A tyrosine on one of the target's strands is the landmark of this site, with two helices of a 63-residue minibinder resting against its ring. The target is a DUF4440 domain-containing protein from Pseudomonadota. All structures and binding effects described here are computed, not measured.

Target sequence: MTGADDAQDHAEIDALIAAFYGAFDNRGGRATPAEALRDMFLPEAIVTRAAGSGTDTMTVDSFIAPRARMLSDGTLTDFHEWETHARTQVLRDIACRHSTYEKRGLYQGTPYDAGGAKLFQLVRTLRGWRIASIAWEDDP

Starting binder: SERSRRYREVAQRIQQEMEDNPDQAEEILQDLRRNRPPGMSDEEWEELLRMVVIFYMQRFGGF

Modelled complex:
Amino acid sequence: MTGADDAQDHAEIDALIAAFYGAFDNRGGRATPAEALRDMFLPEAIVTRAAGSGTDTMTVDSFIAPRARMLSDGTLTDFHEWETHARTQVLRDIACRHSTYEKRGLYQGTPYDAGGAKLFQLVRTLRGWRIASIAWEDDP
Amino acid sequence: SERSRRYREVAQRIQQEMEDNPDQAEEILQDLRRNRPPGMSDEEWEELLRMVVIFYMQRFGGF
């Protein structure tokens, strides 16, 4: 049964990824909800950033902690990131999402904006859909 | 324009230095923030900073 179940899965994944991007919004002094953000991932999830000639592979905690610090210590202010386009494919208990985004803020007072793409792999658990991996790259 | 070319050339040199010296990239950025390059207007300096910040975050930061 793919119709109603598929639509429900897409809606749940949409909500999860919207919450993921929204977790980085620090406008108005909003704090990063680190525990909620961590709960969006499988505990052993891998997060990889591609950046020119290098890669940076992280655990959930090594992804979250430095970013939460930057968003709270005055380095990156008035920041938010949002999805601009997405395509999701669900295959029973696994899914992938091709996501593009834009982001904007002030890096130490200097206007900063960028766009890019994230590829999400997701798995349905007894507690709902969770992120198993992310790979992302900002536009050049 | 000659002014536009100069500023882009400075940005490219800073970006290359950051790539060649990733362990110094943040200090390179902070030095630019503290010290306007000689002969550059404040407006040119602000745009240069914006370009360098975008590059820095793409290569060494990111969300």

That tyrosine, target Y107, meets binder L29 from helix 2 and V53, Y56 and M57 from helix 3. Nearby, binder Q30 and R33 hydrogen-bond to target Q108. The binder's terminal F63 sits in a pocket formed by target F24, R67, M70, L71, L76 and F79. Each mutant is compared with the reference, the best design so far.

## Mutant 1: positions 59, 60 and 63

Swapping R to W at position 59, F to R at 60 and F to Q at 63 underperforms in silico. In the reference, binder R59 touches target R49 and A51 while F63 fills the pocket. The mutant cannot be placed reliably, so its contacts offer no explanation.

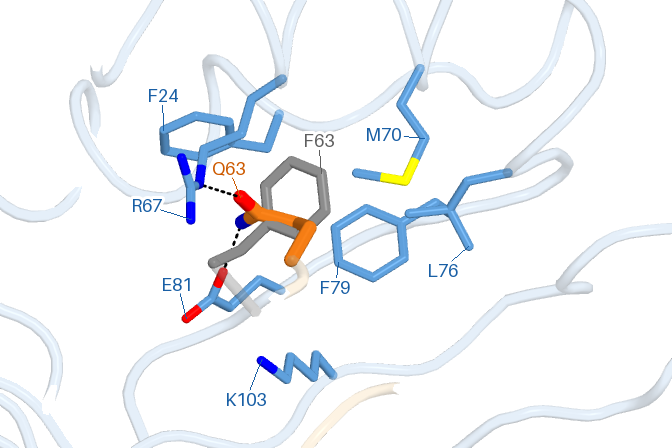
F to Q at position 63, with the old side chain gray, the new one orange, and target residues including F24, M70 and F79 blue. These views use one predicted model apiece and draw its polar contacts as dashes; the text counts only contacts that most of the models share.

## Mutant 2: positions 59 and 63

R to K at position 59 with F to D at 63 comes out behind in the prediction. The backbone hydrogen bond at 59 moves from target R49 to S53, and D63 only grazes target M70. A small, charged side chain probably suits this oily pocket poorly, though neither swap is isolated.

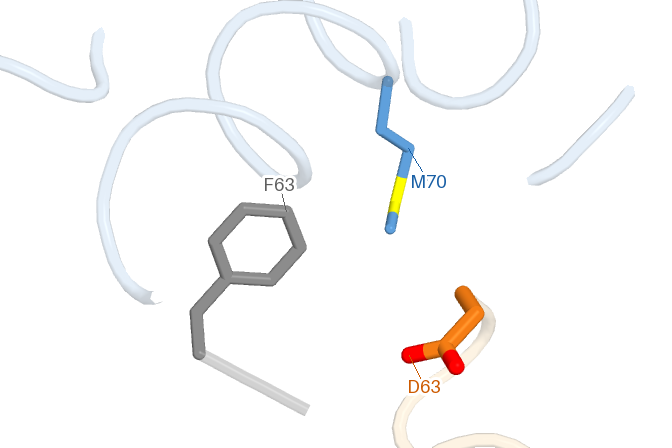
F to D at position 63 near target M70, with the old binder overlaid on the new pose.

## Mutant 3: positions 60 to 62

Together, F to A at position 60, G to D at 61 and G to Y at 62 are predicted to diminish binding. Binder Y62 gains contact with target M70, but D61 trades a backbone bond to target R49 for one to R67 and approaches target D56. Repulsion between the acids may contribute.

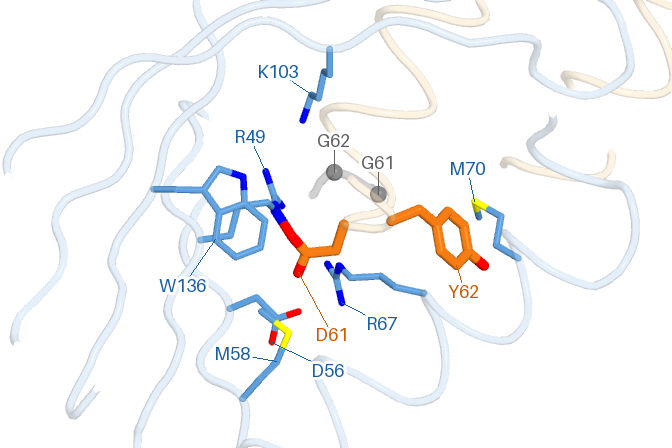
G to D at position 61 and G to Y at 62, near target R49, D56, R67 and M70.

## Mutant 4: positions 53, 62 and 63

V to W at position 53, G to D at 62 and F to H at 63 fall far behind in the prediction. The swaps alter both the valine against target Y107, T110 and Y112 and the ring in the pocket. With no trustworthy placement for the mutant, the cause stays open.

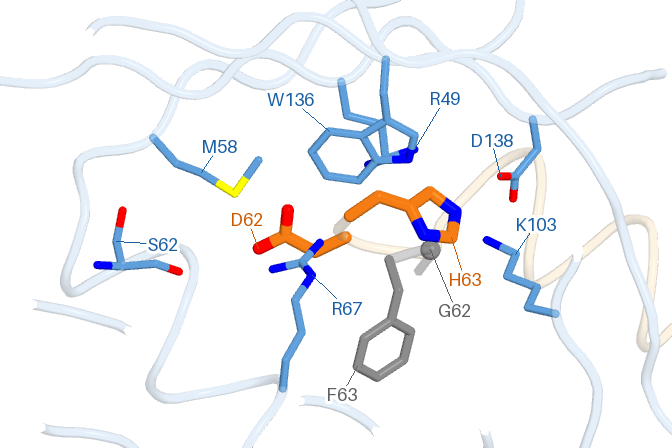
F to H at position 63 and G to D at 62, overlaid on the earlier pose near target R67, K103 and W136.

## Mutant 5: position 63

F to Y at position 63 leaves predicted binding about the same. Tyrosine touches the same pocket residues as phenylalanine, suggesting that the shared ring does the work and the hydroxyl is tolerated. The starting design remains the reference.

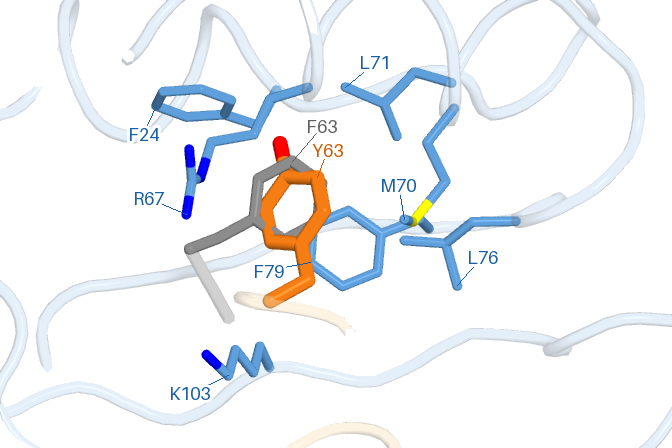
F to Y at position 63 among target F24, M70, L71, L76 and F79.

## Mutant 6: position 58

Q to R at position 58 outperforms the reference in silico. Glutamine offers only a backbone hydrogen bond to target R49. Arginine keeps it, forms a salt bridge with target D113, bonds to the backbones of D113 and P140, and lies against A114 and D138. A long, positive side chain appears to suit this acidic patch, and R58 is carried forward.

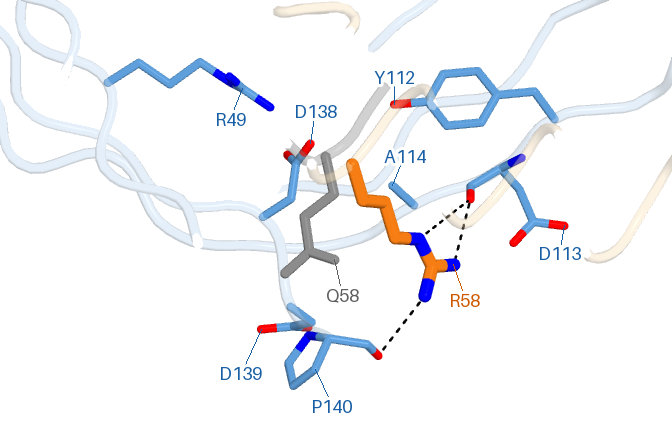
Q to R at position 58, with target D113, A114, D138 and P140.

## Mutant 7: positions 50 and 59

R to N at position 50 plus R to Y at 59 is predicted to diminish binding. Binder N50 replaces a salt bridge to target D113 with a bond to the backbone of P111, while Y59 adds contacts along target G52 and S53. These changes do not show which swap is responsible.

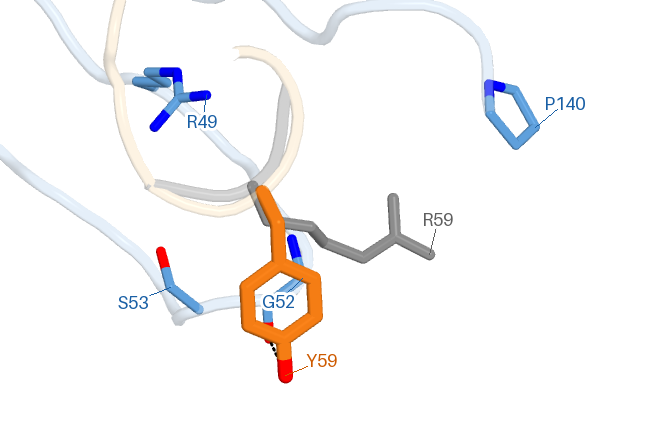
R to Y at position 59 beside target G52 and S53.

## Mutant 8: position 58

With R to S at position 58, the design underperforms in silico. Serine still touches target D138 but loses arginine's salt bridge and hydrogen bonds. It is probably too short to span the patch.

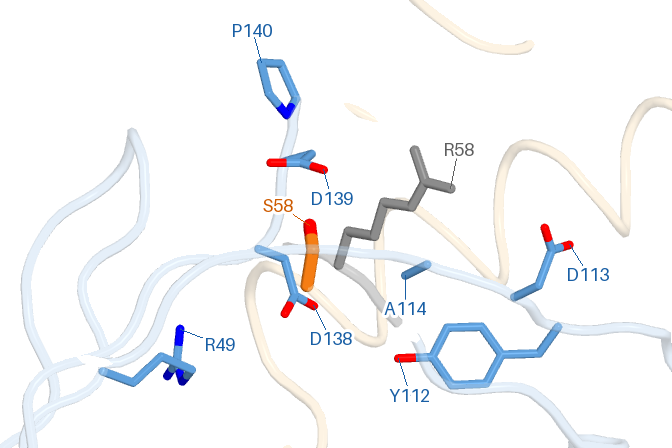
R to S at position 58, with target D113, D138 and P140.

## Mutant 9: position 50

R to E at position 50 comes out roughly level in the prediction and is not kept. The salt bridge to target D113 gives way to packing against T110 and P111. Since even a charge reversal is tolerated, that bridge seems dispensable.

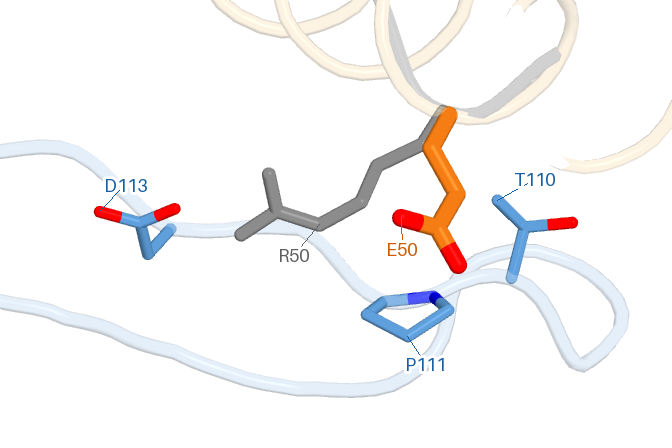
R to E at position 50 near target T110, P111 and D113.

## Mutant 10: position 60

Predicted binding hardly moves with F to S at position 60, so the reference stands. Serine gives up packing against target S53, and binder R58 lets go of target D113, while binder V53 and M57 gain contact with target Y112 and M70, respectively. The gains may offset the losses.

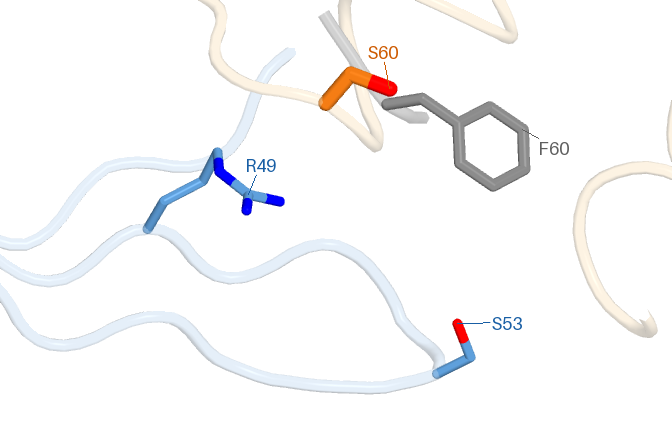
F to S at position 60 beside target R49 and S53.

## Mutant 11: positions 33 and 49

R to Q at position 33 with L to S at 49 underperforms by a wide margin in silico. Position 33 loses its hydrogen bonds to target Q108 and T110, and binder Q30 also releases Q108. Position 49 scarcely reaches the target either way, so serine might act by weakening the binder's own fold.

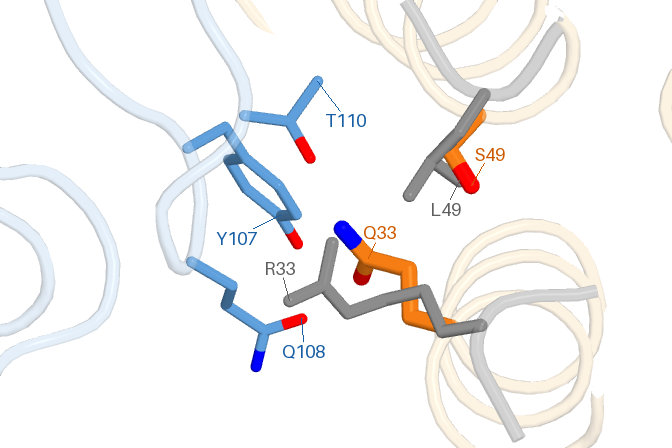
R to Q at position 33 and L to S at 49, with target Y107, Q108 and T110.

## Mutant 12: positions 57 and 63

The prediction puts M to L at position 57 with F to V at 63 behind the reference. Leucine preserves the packing against target Y107 and Y112, but valine retains only F24 and F79 as packing partners. An underfilled pocket is a plausible cause.

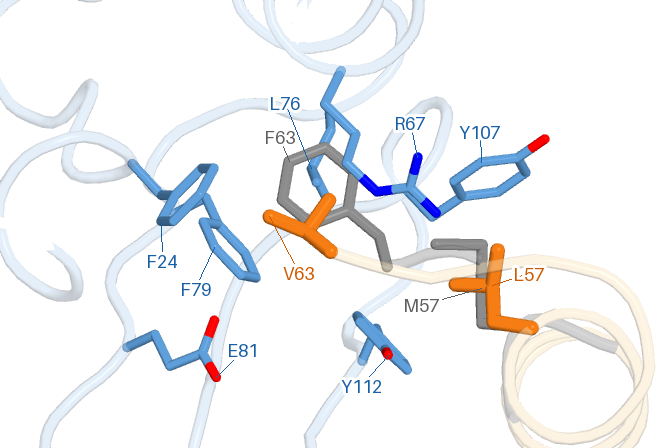
F to V at position 63 and M to L at 57, with target F24, F79, Y107 and Y112.

## Mutant 13: positions 50 and 54

R to Y at position 50 with I to K at 54 is predicted to boost binding. Binder Y50 lies against target P111 and hydrogen-bonds to D113. Where isoleucine only brushes the surface, K54 takes over the salt bridge to D113, and binder R58 shifts to target E137. Engaging more of the acidic patch may explain the gain, and both swaps join the reference.

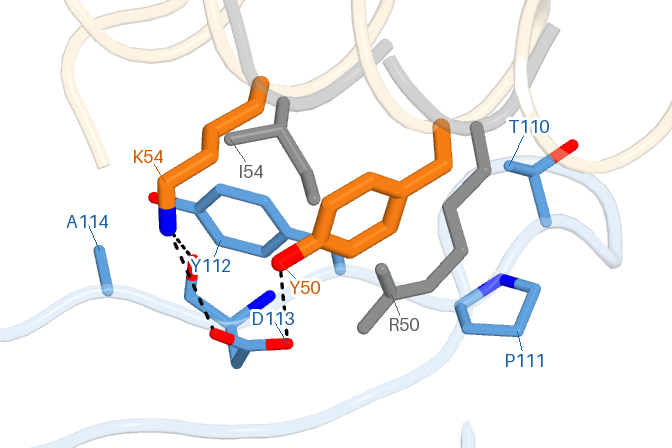
R to Y at position 50 and I to K at 54, with target P111, Y112 and D113.

## Mutant 14: position 50

Y to K at position 50 performs about equally in silico, and Y50 stays. Lysine keeps contact with target P111, but both it and binder K54 lack the earlier bonds to target D113. New hydrogen bonds elsewhere, including binder E19 to target S53, may compensate.

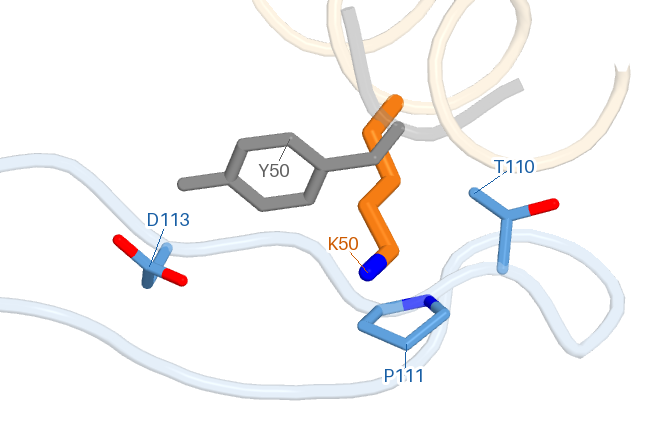
Y to K at position 50 near target P111 and D113.

## Mutant 15: positions 30 and 57

Q to Y at position 30 with M to F at 57 is predicted to diminish binding sharply. Position 30 loses its hydrogen bond to target Q108, whereas F57 keeps target Y107 and Y112 and adds M70. Either the missing bond or a rigid ring replacing flexible methionine could be costly.

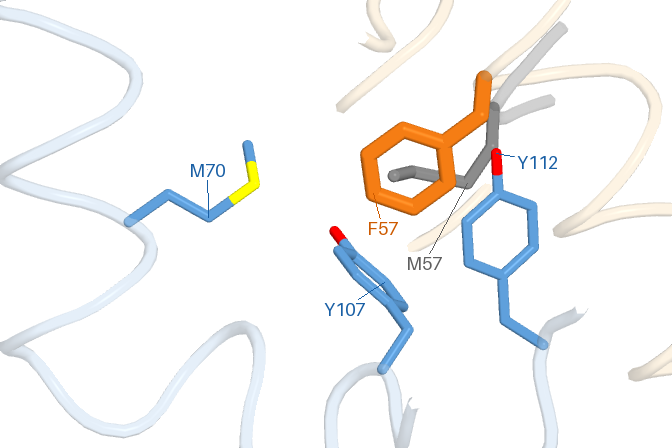
M to F at position 57 among target M70, Y107 and Y112.

## Mutant 16: positions 33, 59 and 61

R to M at position 33, R to T at 59 and G to A at 61 come out ahead in the prediction. Binder M33 gives up hydrogen bonds to target Q108 and T110 and settles against Y107 and Q108. T59 keeps the backbone bond to target R49, and A61 makes only glancing contact. Better cover for the tyrosine or alanine's preference for helices could help, and all three swaps are carried forward.

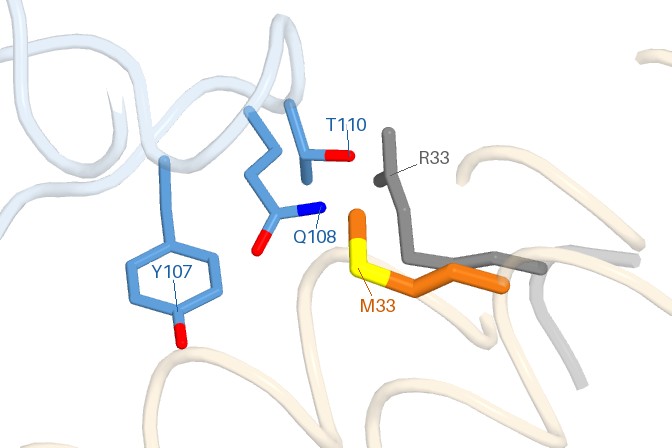
R to M at position 33, with target Y107, Q108 and T110.

## Mutant 17: positions 50, 54 and 58

Combining Y to I at position 50, K to R at 54 and R to L at 58 underperforms in silico. The salt bridges to target D113 and E137 disappear, as does the hydrogen bond from position 50. New packing against target T110 and Y112 apparently cannot make up for them.

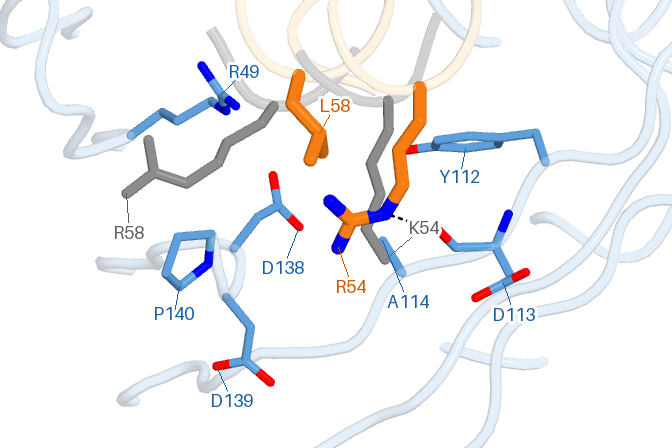
R to L at position 58 and K to R at 54, with target Y112, D113 and D138.

## Mutant 18: positions 26, 29 and 63

E to G at position 26, L to F at 29 and F to I at 63 come out far behind in the prediction. Binder I63 no longer reaches target F24 or F79. F29 touches target Y107 and Q108, but binder M33 loses Y107. Poorer pocket filling may combine with a helix loosened by glycine.

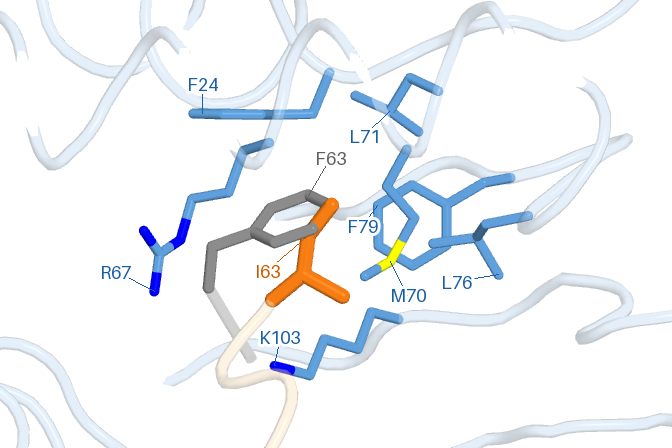
F to I at position 63 among target F24, M70, L71, L76 and F79.

## What this target wants

The best design is mutant 16, which far outperforms the start in silico and has a confidently modelled interface. It carries M33, Y50, K54, R58, T59 and A61.

Final binder: SERSRRYREVAQRIQQEMEDNPDQAEEILQDLMRNRPPGMSDEEWEELLYMVVKFYMRTFAGF

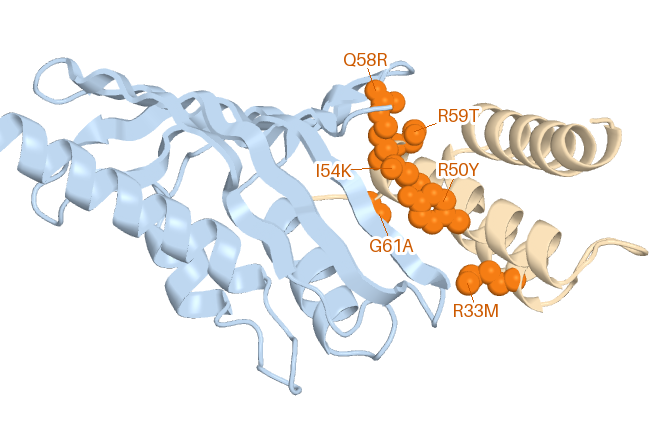
The final complex, with the target pale blue, the binder pale orange and side chains that differ from the start as orange spheres.

The predictions favor phenylalanine or tyrosine at binder position 63, filling the pocket around target F24, L71, L76 and F79. Every mutant with another residue there falls behind, although each also carries other swaps.

Around target Y107, the favored design lays a hydrophobic surface of L29, M33, V53, Y56 and M57, edged by a hydrogen bond from binder Q30 to target Q108. Facing target D113, E137 and D138, the predictions favor long, positive side chains. Binder R58 is the clearest case, supported by single swaps, while K54 shares its credit with Y50. Positions 50 and 60 tolerate quite different side chains.

The predictions argue against small, aliphatic or strongly polar residues at binder position 63 and a short side chain at 58. Less certainly, because the swaps come in groups, they also discourage an acid at 61 near target D56, serine at 49 and aromatic replacements at 30 and 57.